A tryptophan on a loop, flanked by an asparagine and a proline, is the most distinctive residue of this site on a DUF5071 domain-containing protein from Mucilaginibacter pineti. The binder is a three-helix minibinder of 74 residues. Every structure and outcome here is a computed view of the interface, not a laboratory measurement.

Target: MTHYTDIKELIPKHKHDQKVIADLKKLSFEQLKPIIPELLEWMQDMNWPIGRPIADILKPFADKIIPEIIEILRTNDGMWELWILINLARDTTDPTLLSEIERIAKFPSKMEIEDEVNLEAIAILNGDYK

Starting design: MSENETPSQRQRRERDKDMTEEDFEEEARNLLEQQLEHLKESKRSPEDILKILEKQLENLKESFKEAEEERAKQ

The predicted pose of the binder on its target:
């Protein structure tokens, strides 16, 4: 286990880094905050072994990372957007995030259509996950 | 390298460059389990969910093929 004096040492270094997952689970949001963007990058392919554990760590804090979520929804990276919606946005009540979800539902990019990001956005707005 | 490559496409290439058969099997299992969860949770049609499954499977096969090619160079 690395020391906690530099939170960047807890950014996972490879897709099998289960040891760092155990350490990350112990942290408060304030401790996680500096590395939130890097943790969100591990959600780019949720088939990686640490993808689901990282999503589970982040989900309780979804309402505290709204700007970071919205930034991803604007990348035009359809698969990353889809995973973010599925894991972090299905029960959101944040009006700014809901506005971006509405943009995806009504005005999706070509890639957002191809990766069905618009269909997930529509499902969220219809209340399908309530 | 495509200049239109998304962040997730780039990271998949980098993070899967050493993919073994065991990695492939684990990631394929995770893919199928997640899509089964989506079928149970979502009111999206099975056809829409299966289209994403097919795309993800193609990505996984490409990652494994590239890892095999890289090992052949070493």
């Amino acid at each position: 286990m690395t020391h906690y004096t530099d939170i960047k040492e807890l950014i996972p270094k490879h897709k099998h880094d289960q040891k760092v997952i155990a350490d990350l689970k112990k942290l408060s949001f304030e401790q996680l905050k500096p590395i939130i963007p890097e943790l969100l990058e591990w959600m780019q392919d949720m088939n990686w072994p640490i993808g689901r554990p990282i999503a589970d760590i982040l989900k309780p804090f979804a309402d505290k990372i709204i700007p970071e979520i919205i930034e991803i929804l604007r990348t035009n990276d359809g698969m990353w957007e889809l995973w973010i919606l599925i894991n972090l946005a299905r029960d959101t009540t944040d009006p700014t995030l809901l506005s971006e979800i509405e943009r995806i539902a009504k005005f999706p990019s070509k890639m957002e259509i191809e990766d069905e990001v618009n269909l997930e956005a529509i499902a969220i707005l219809n209340g399908d996950y309530k | 390298m495509s200049e239109n490559e998304t962040p997730s496409q780039r990271q998949r290439r980098e993070r899967d460059k050493d993919m073994t058969e065991e990695d492939f099997e684990e990631e394929a299992r995770n893919l199928l389990e997640q899509q089964l969860e989506h079928l149970k949770e979502s009111k999206r049609s099975p056809e829409d969910i299966l289209k994403i499954l097919e795309k993800q499977l193609e990505n996984l096969k490409e990652s494994f093929k590239e890892a095999e090619e890289e090992r052949a160079k070493q």

## Candidate 1: R15Q, E27D

With R15Q and E27D, predicted binding is weaker than at the start. Binder position 15 stays against target W42 and W48, but its hydrogen bond moves from the backbone of target E41 to that of target K15. The shorter acid at 27 keeps its salt bridge to target K15 but loses target N47. Either change could be responsible.

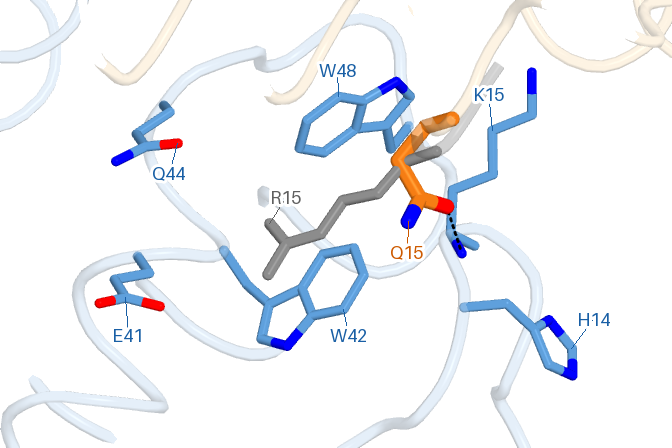
R15Q near target E41, W42 and W48, with the old side chain gray, the new one orange and target residues blue. Dashes in these pictures mark polar contacts in a single prediction; the text follows the consensus of the predictions, so the two can differ.

## Candidate 2: P7A, D23E

P7A with D23E scores far below the starting design. Binder P7 originally rests on target D77 and W80, and binder D23 engages target K15 and H16. The edited binder cannot be placed reliably, so there are no new contacts to explain the drop.

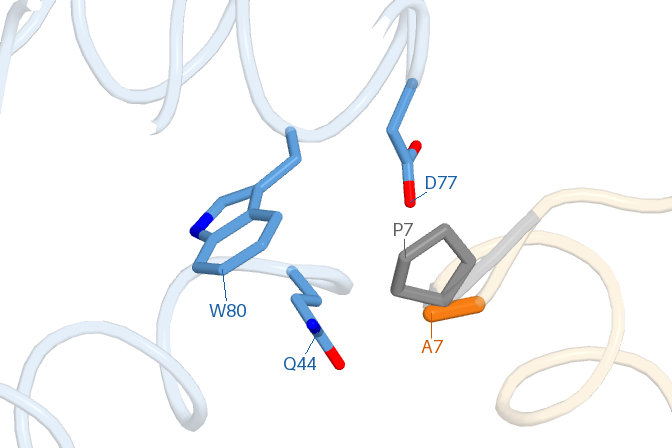
P7A with target Q44, D77 and W80.

## Candidate 3: R15K, E27R

R15K and E27R are expected to reduce affinity sharply. The new arginine pairs with target D45 but brings positive charge close to target K15, a plausible penalty. The binder's lysine retains target W42 and W48 while losing the hydrogen bond to target E41.

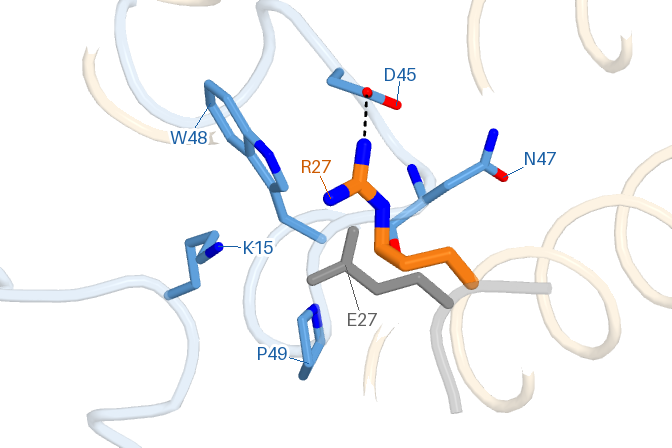
E27R beside target K15, D45, N47 and W48.

## Candidate 4: R15V, E27R

Combining R15V with E27R is predicted to weaken binding. Valine still touches target W42 and W48, and arginine again pairs with target D45. However, the binder shifts and its P7 leaves target D77 and W80, so the new salt bridge apparently fails to compensate.

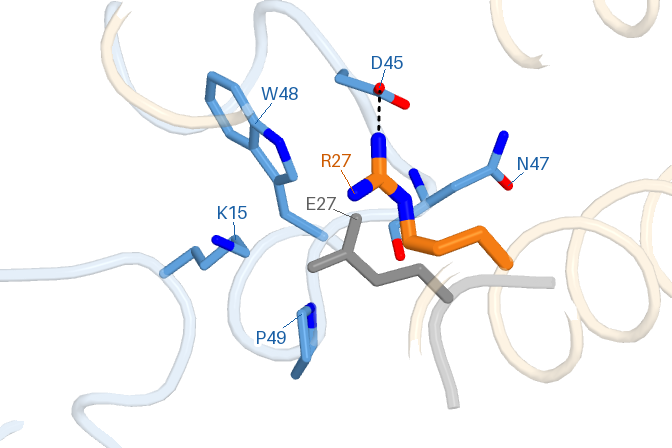
E27R with target K15, D45 and W48.

## Candidate 5: Q11Y, N30A

After Q11Y and N30A, predicted binding is much weaker. Binder Q11 gives up a hydrogen bond to target E41, and binder N30 one to the backbone of target N47. Neither replacement finds a lasting partner and the binder docks differently, suggesting that one or both bonds help position it.

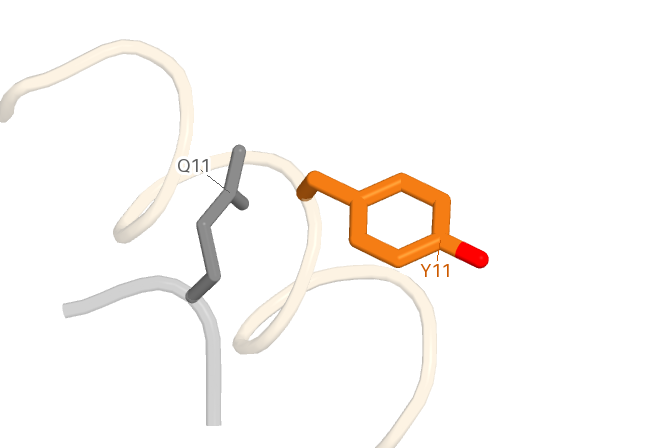
Q11Y, with the old binder overlaid on the new pose and no target residue near enough to draw.

## Candidate 6: Q34N

Q34N is predicted to strengthen binding and gives the best design so far. One methylene shorter, this helix 2 amide keeps its hydrogen bonds to the target's M46 backbone and N47, along with its contact with target W83. It may simply fit the space better; binder R12 also gains a salt bridge to target D45.

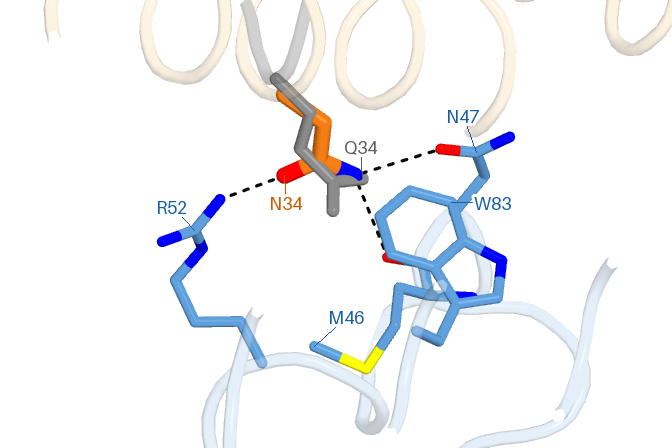
Q34N among target M46, N47, R52 and W83.

## Candidate 7: R44Q, L53Y

Adding R44Q and L53Y is expected to enhance affinity, and both are carried forward. In the binder's loop, glutamine trades salt bridges to target E116 and E120 for a hydrogen bond to E120 and contact with target A123. On helix 3, tyrosine reaches target W83, where leucine has no lasting partner. Aromatic packing is an attractive explanation, but neither edit is tested alone.

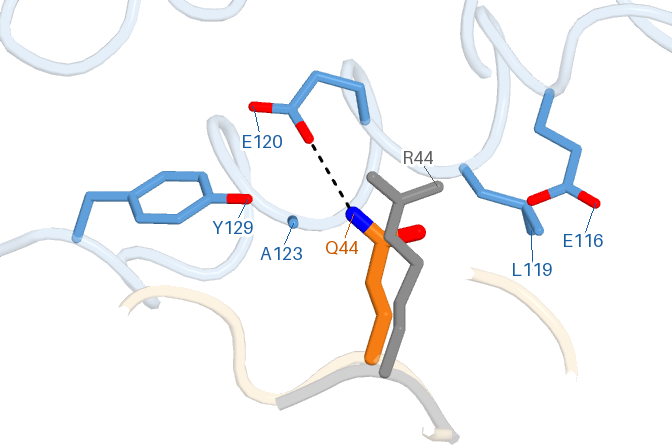
R44Q near target E116, L119, E120 and A123.

## Candidate 8: E27Q, E33A

E27Q with E33A scores below the best design so far. The salt bridge from binder position 27 to target K15 becomes a hydrogen bond, and alanine removes a glancing contact with target R52. Indirect losses may matter too: binder E37 releases that arginine, and binder Y53 leaves target W83.

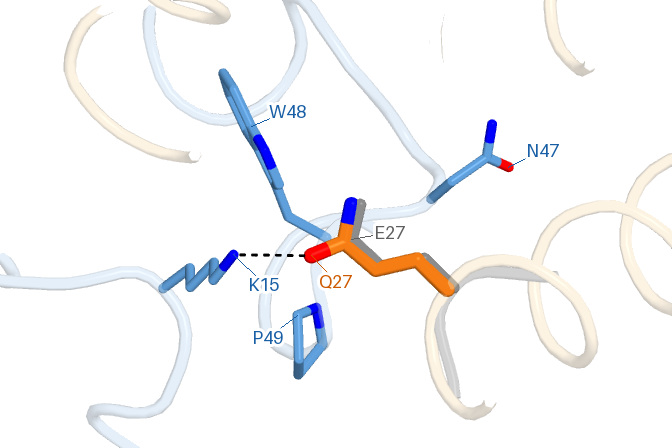
E27Q beside target K15 and W48.

## Candidate 9: D48I

D48I is predicted to weaken binding greatly. Local contacts do not explain this, since isoleucine stays on target L119 and removes a repulsion with target E116. The cost may lie farther away, where binder N34 and Y53 both lose target W83.

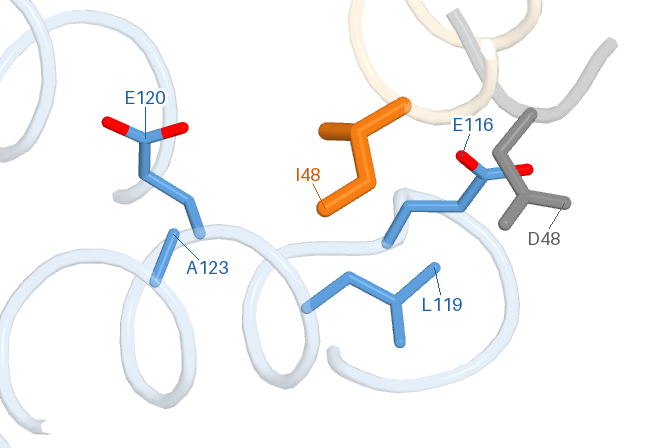
D48I near target E116 and L119.

## Candidate 10: E27K

With E27K alone, predicted binding is far weaker. Glutamate pairs with target K15 and lies against target W48, whereas lysine holds nothing consistently and the binder moves. Repulsion from the target's lysine is a likely contributor.

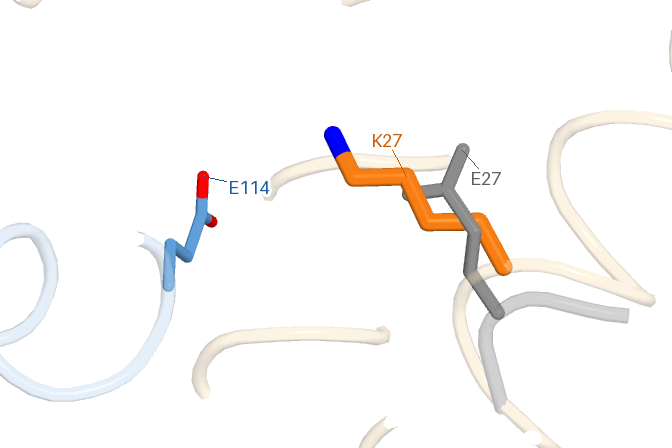
E27K and target E114, with the old binder overlaid on the new pose.

## Candidate 11: D23F, E27Y

D23F and E27Y are expected to reduce affinity substantially. The two rings spread over target W48 and its neighbours, at the expense of a hydrogen bond to target H16 and a salt bridge to target K15. The pose shifts and binder R15 loses target E41 and W42, perhaps because the added bulk does not fit.

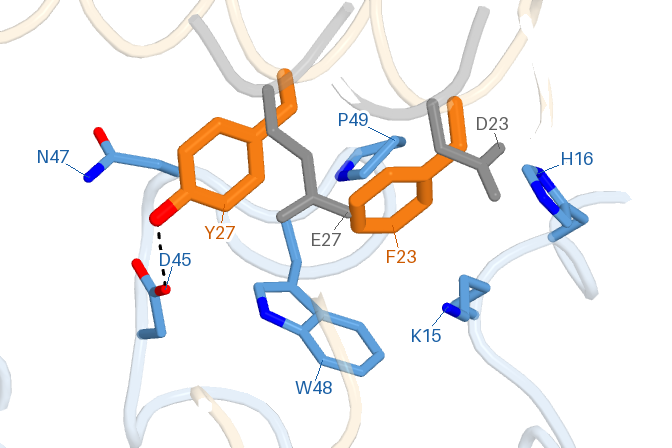
D23F and E27Y around target K15, H16, D45 and W48.

## Candidate 12: R15K, E27M

R15K with E27M scores above the best design so far, and both edits stay. Methionine forgoes the salt bridge to target K15, lies along target N47 and W48, and removes negative charge near target D45. The binder's lysine keeps target W42 and W48. Since R15K also appears in candidate 3, a flexible, uncharged chain at 27 may be the difference, although the backgrounds differ.

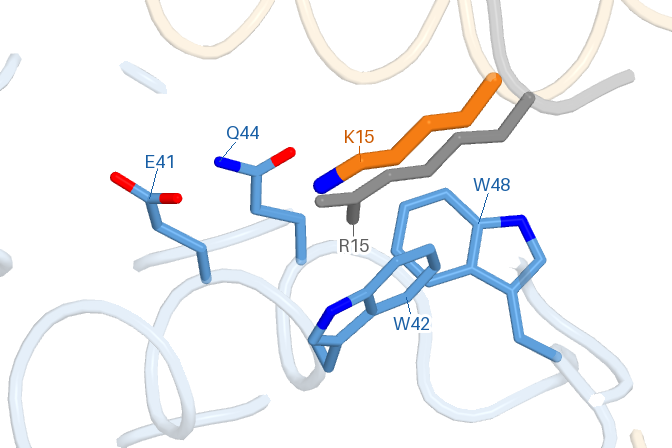
R15K beside target E41, W42 and W48.

## Candidate 13: R12Q, E26S

Predicted binding is much weaker with R12Q and E26S. In the best design so far, binder R12 pairs with target D77, hydrogen-bonds to the target's Q44 backbone and rests on its W48 and M79. Glutamine reaches only target D45. That looks costlier than serine's fading contact with target P49, though the edits are not separated.

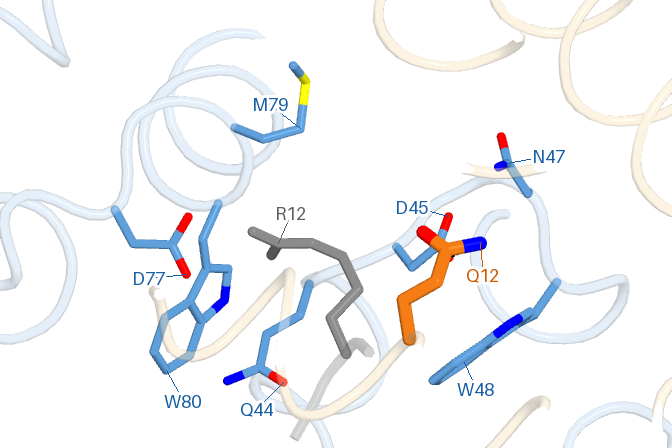
R12Q among target Q44, D45, W48, D77 and M79.

## Candidate 14: E26N

E26N leaves predicted binding essentially unchanged and is not kept. The contact with target P49 disappears, suggesting that it contributes little and pointing further toward R12Q as the previous candidate's problem.

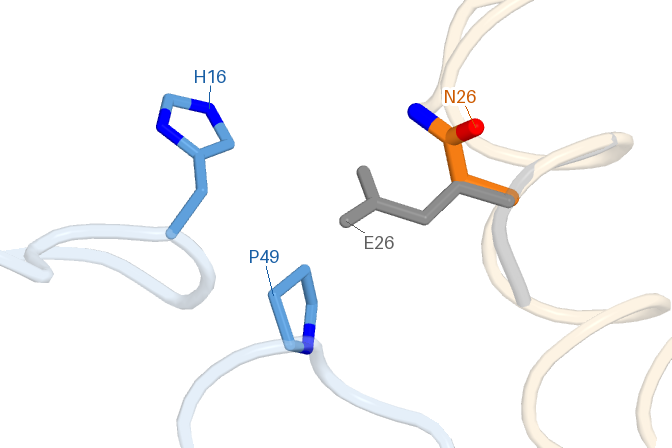
E26N near target H16 and P49.

## Candidate 15: L31N, E33Q

L31N with E33Q scores about level with the best design so far, which stands. Asparagine adds a hydrogen bond to target N47, and glutamine loses a marginal contact with target R52. The new bond may only repay the cost of taking an amide out of water.

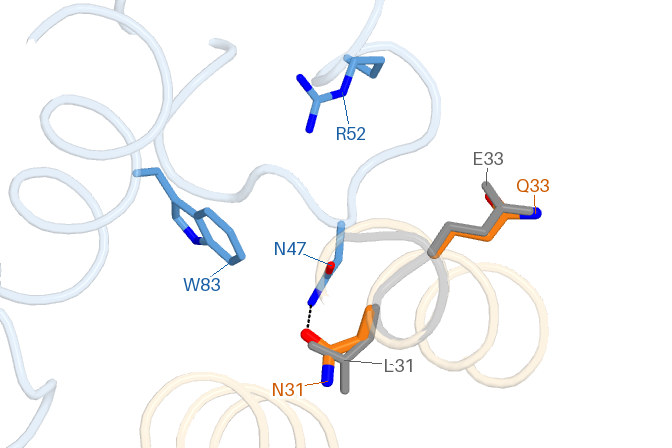
L31N and E33Q with target N47, R52 and W83.

## Candidate 16: I52E

I52E is expected to reduce affinity severely. Isoleucine sits against target L82 and E116. Glutamate gives up that packing and brings its charge close to target D115 and E116, probably adding repulsion to the loss of hydrophobic contact.

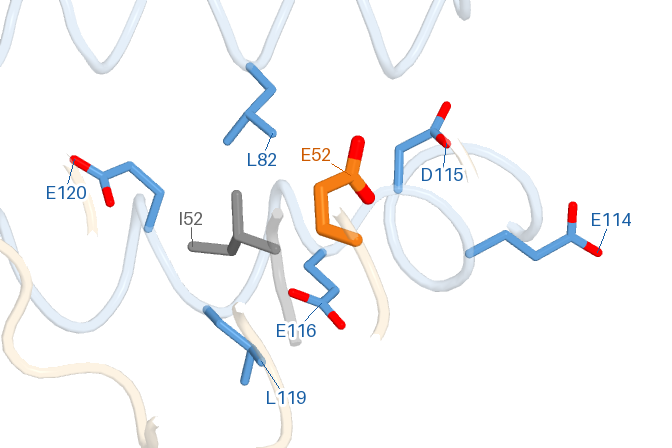
I52E beside target L82, D115 and E116.

## Candidate 17: L31K, Q44N

Together, L31K and Q44N score far below the best design so far. Lysine preserves leucine's contacts with target N47, while the shorter loop amide loses target A123. Binder K43 also loses its backbone hydrogen bond to target D128, and binder I52 leaves target L82. This end of the interface seems to loosen, through either edit.

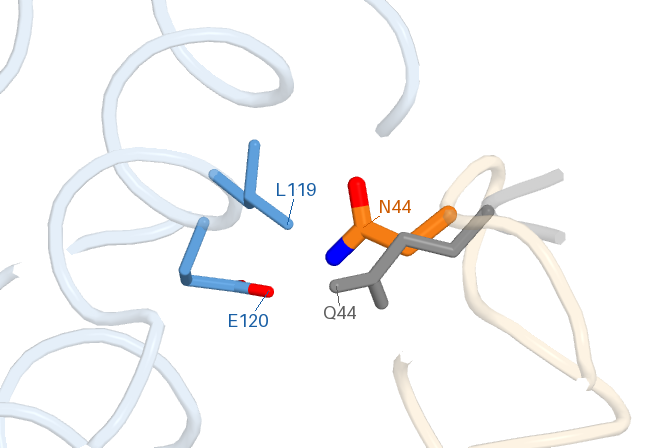
Q44N near target L119 and E120, with the old binder overlaid on the new pose.

## Candidate 18: M27K

M27K is predicted to weaken binding considerably. Lysine keeps target N47 and W48 and even pairs with target D45, so its own contacts offer no explanation. The charge may disturb the seating of helix 2, where binder L31, N34 and H38 each lose an interaction.

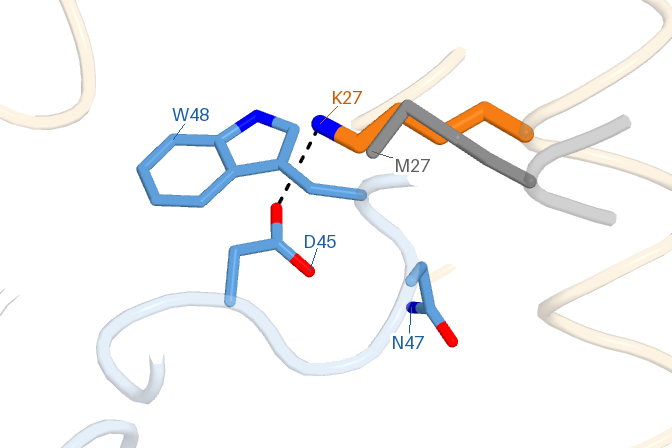
M27K with target D45, N47 and W48.

## Candidate 19: Q11E, E41A

With Q11E and E41A, predicted binding is weaker. Binder position 11 exchanges a hydrogen bond to target E41 for a like-charge encounter, and the binder's new alanine cannot keep the salt bridge to target R90. Both are plausible costs.

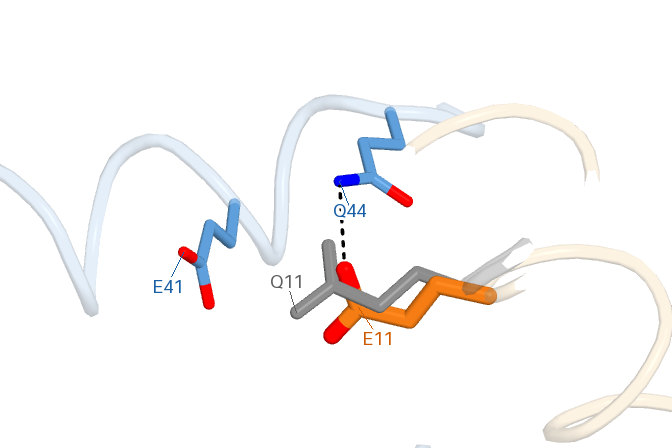
Q11E beside target E41 and Q44.

## What the target wants

The overall best is candidate 12, which carries R15K, E27M, Q34N, R44Q and L53Y. It scores far above the start, and its interface is modelled with confidence.

Final design: MSENETPSQRQRREKDKDMTEEDFEEMARNLLENQLEHLKESKQSPEDILKIYEKQLENLKESFKEAEEERAKQ

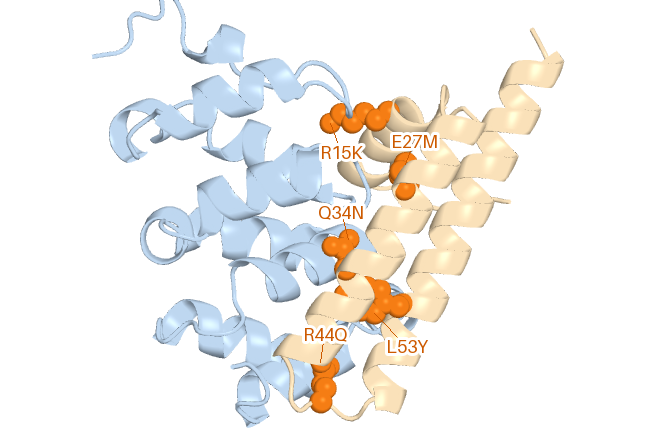
The final complex, with the target pale blue, the binder pale orange and side chains changed from the start as orange spheres.

Around target W48, the predictions favor long, flexible side chains: binder R12, which also reaches target D77, and binder K15 together with M27. They favor neutral amides at binder positions 11, 30 and 34, hydrogen-bonding to target E41, M46 and N47. Asparagine at 34 is the only gain traced to a single edit.

Across the rest of the site, they favor a hydrophobic residue at binder position 52 against target L82, aspartate over isoleucine at binder position 48, and binder Y53 on target W83 combined with binder Q44. Binder position 26 appears more tolerant.

The predictions argue against positive charge at binder position 27, an acid at 52 and, less cleanly, paired aromatic rings at 23 and 27. A new salt bridge or extra packing appears to be worth little when contacts elsewhere are lost with it.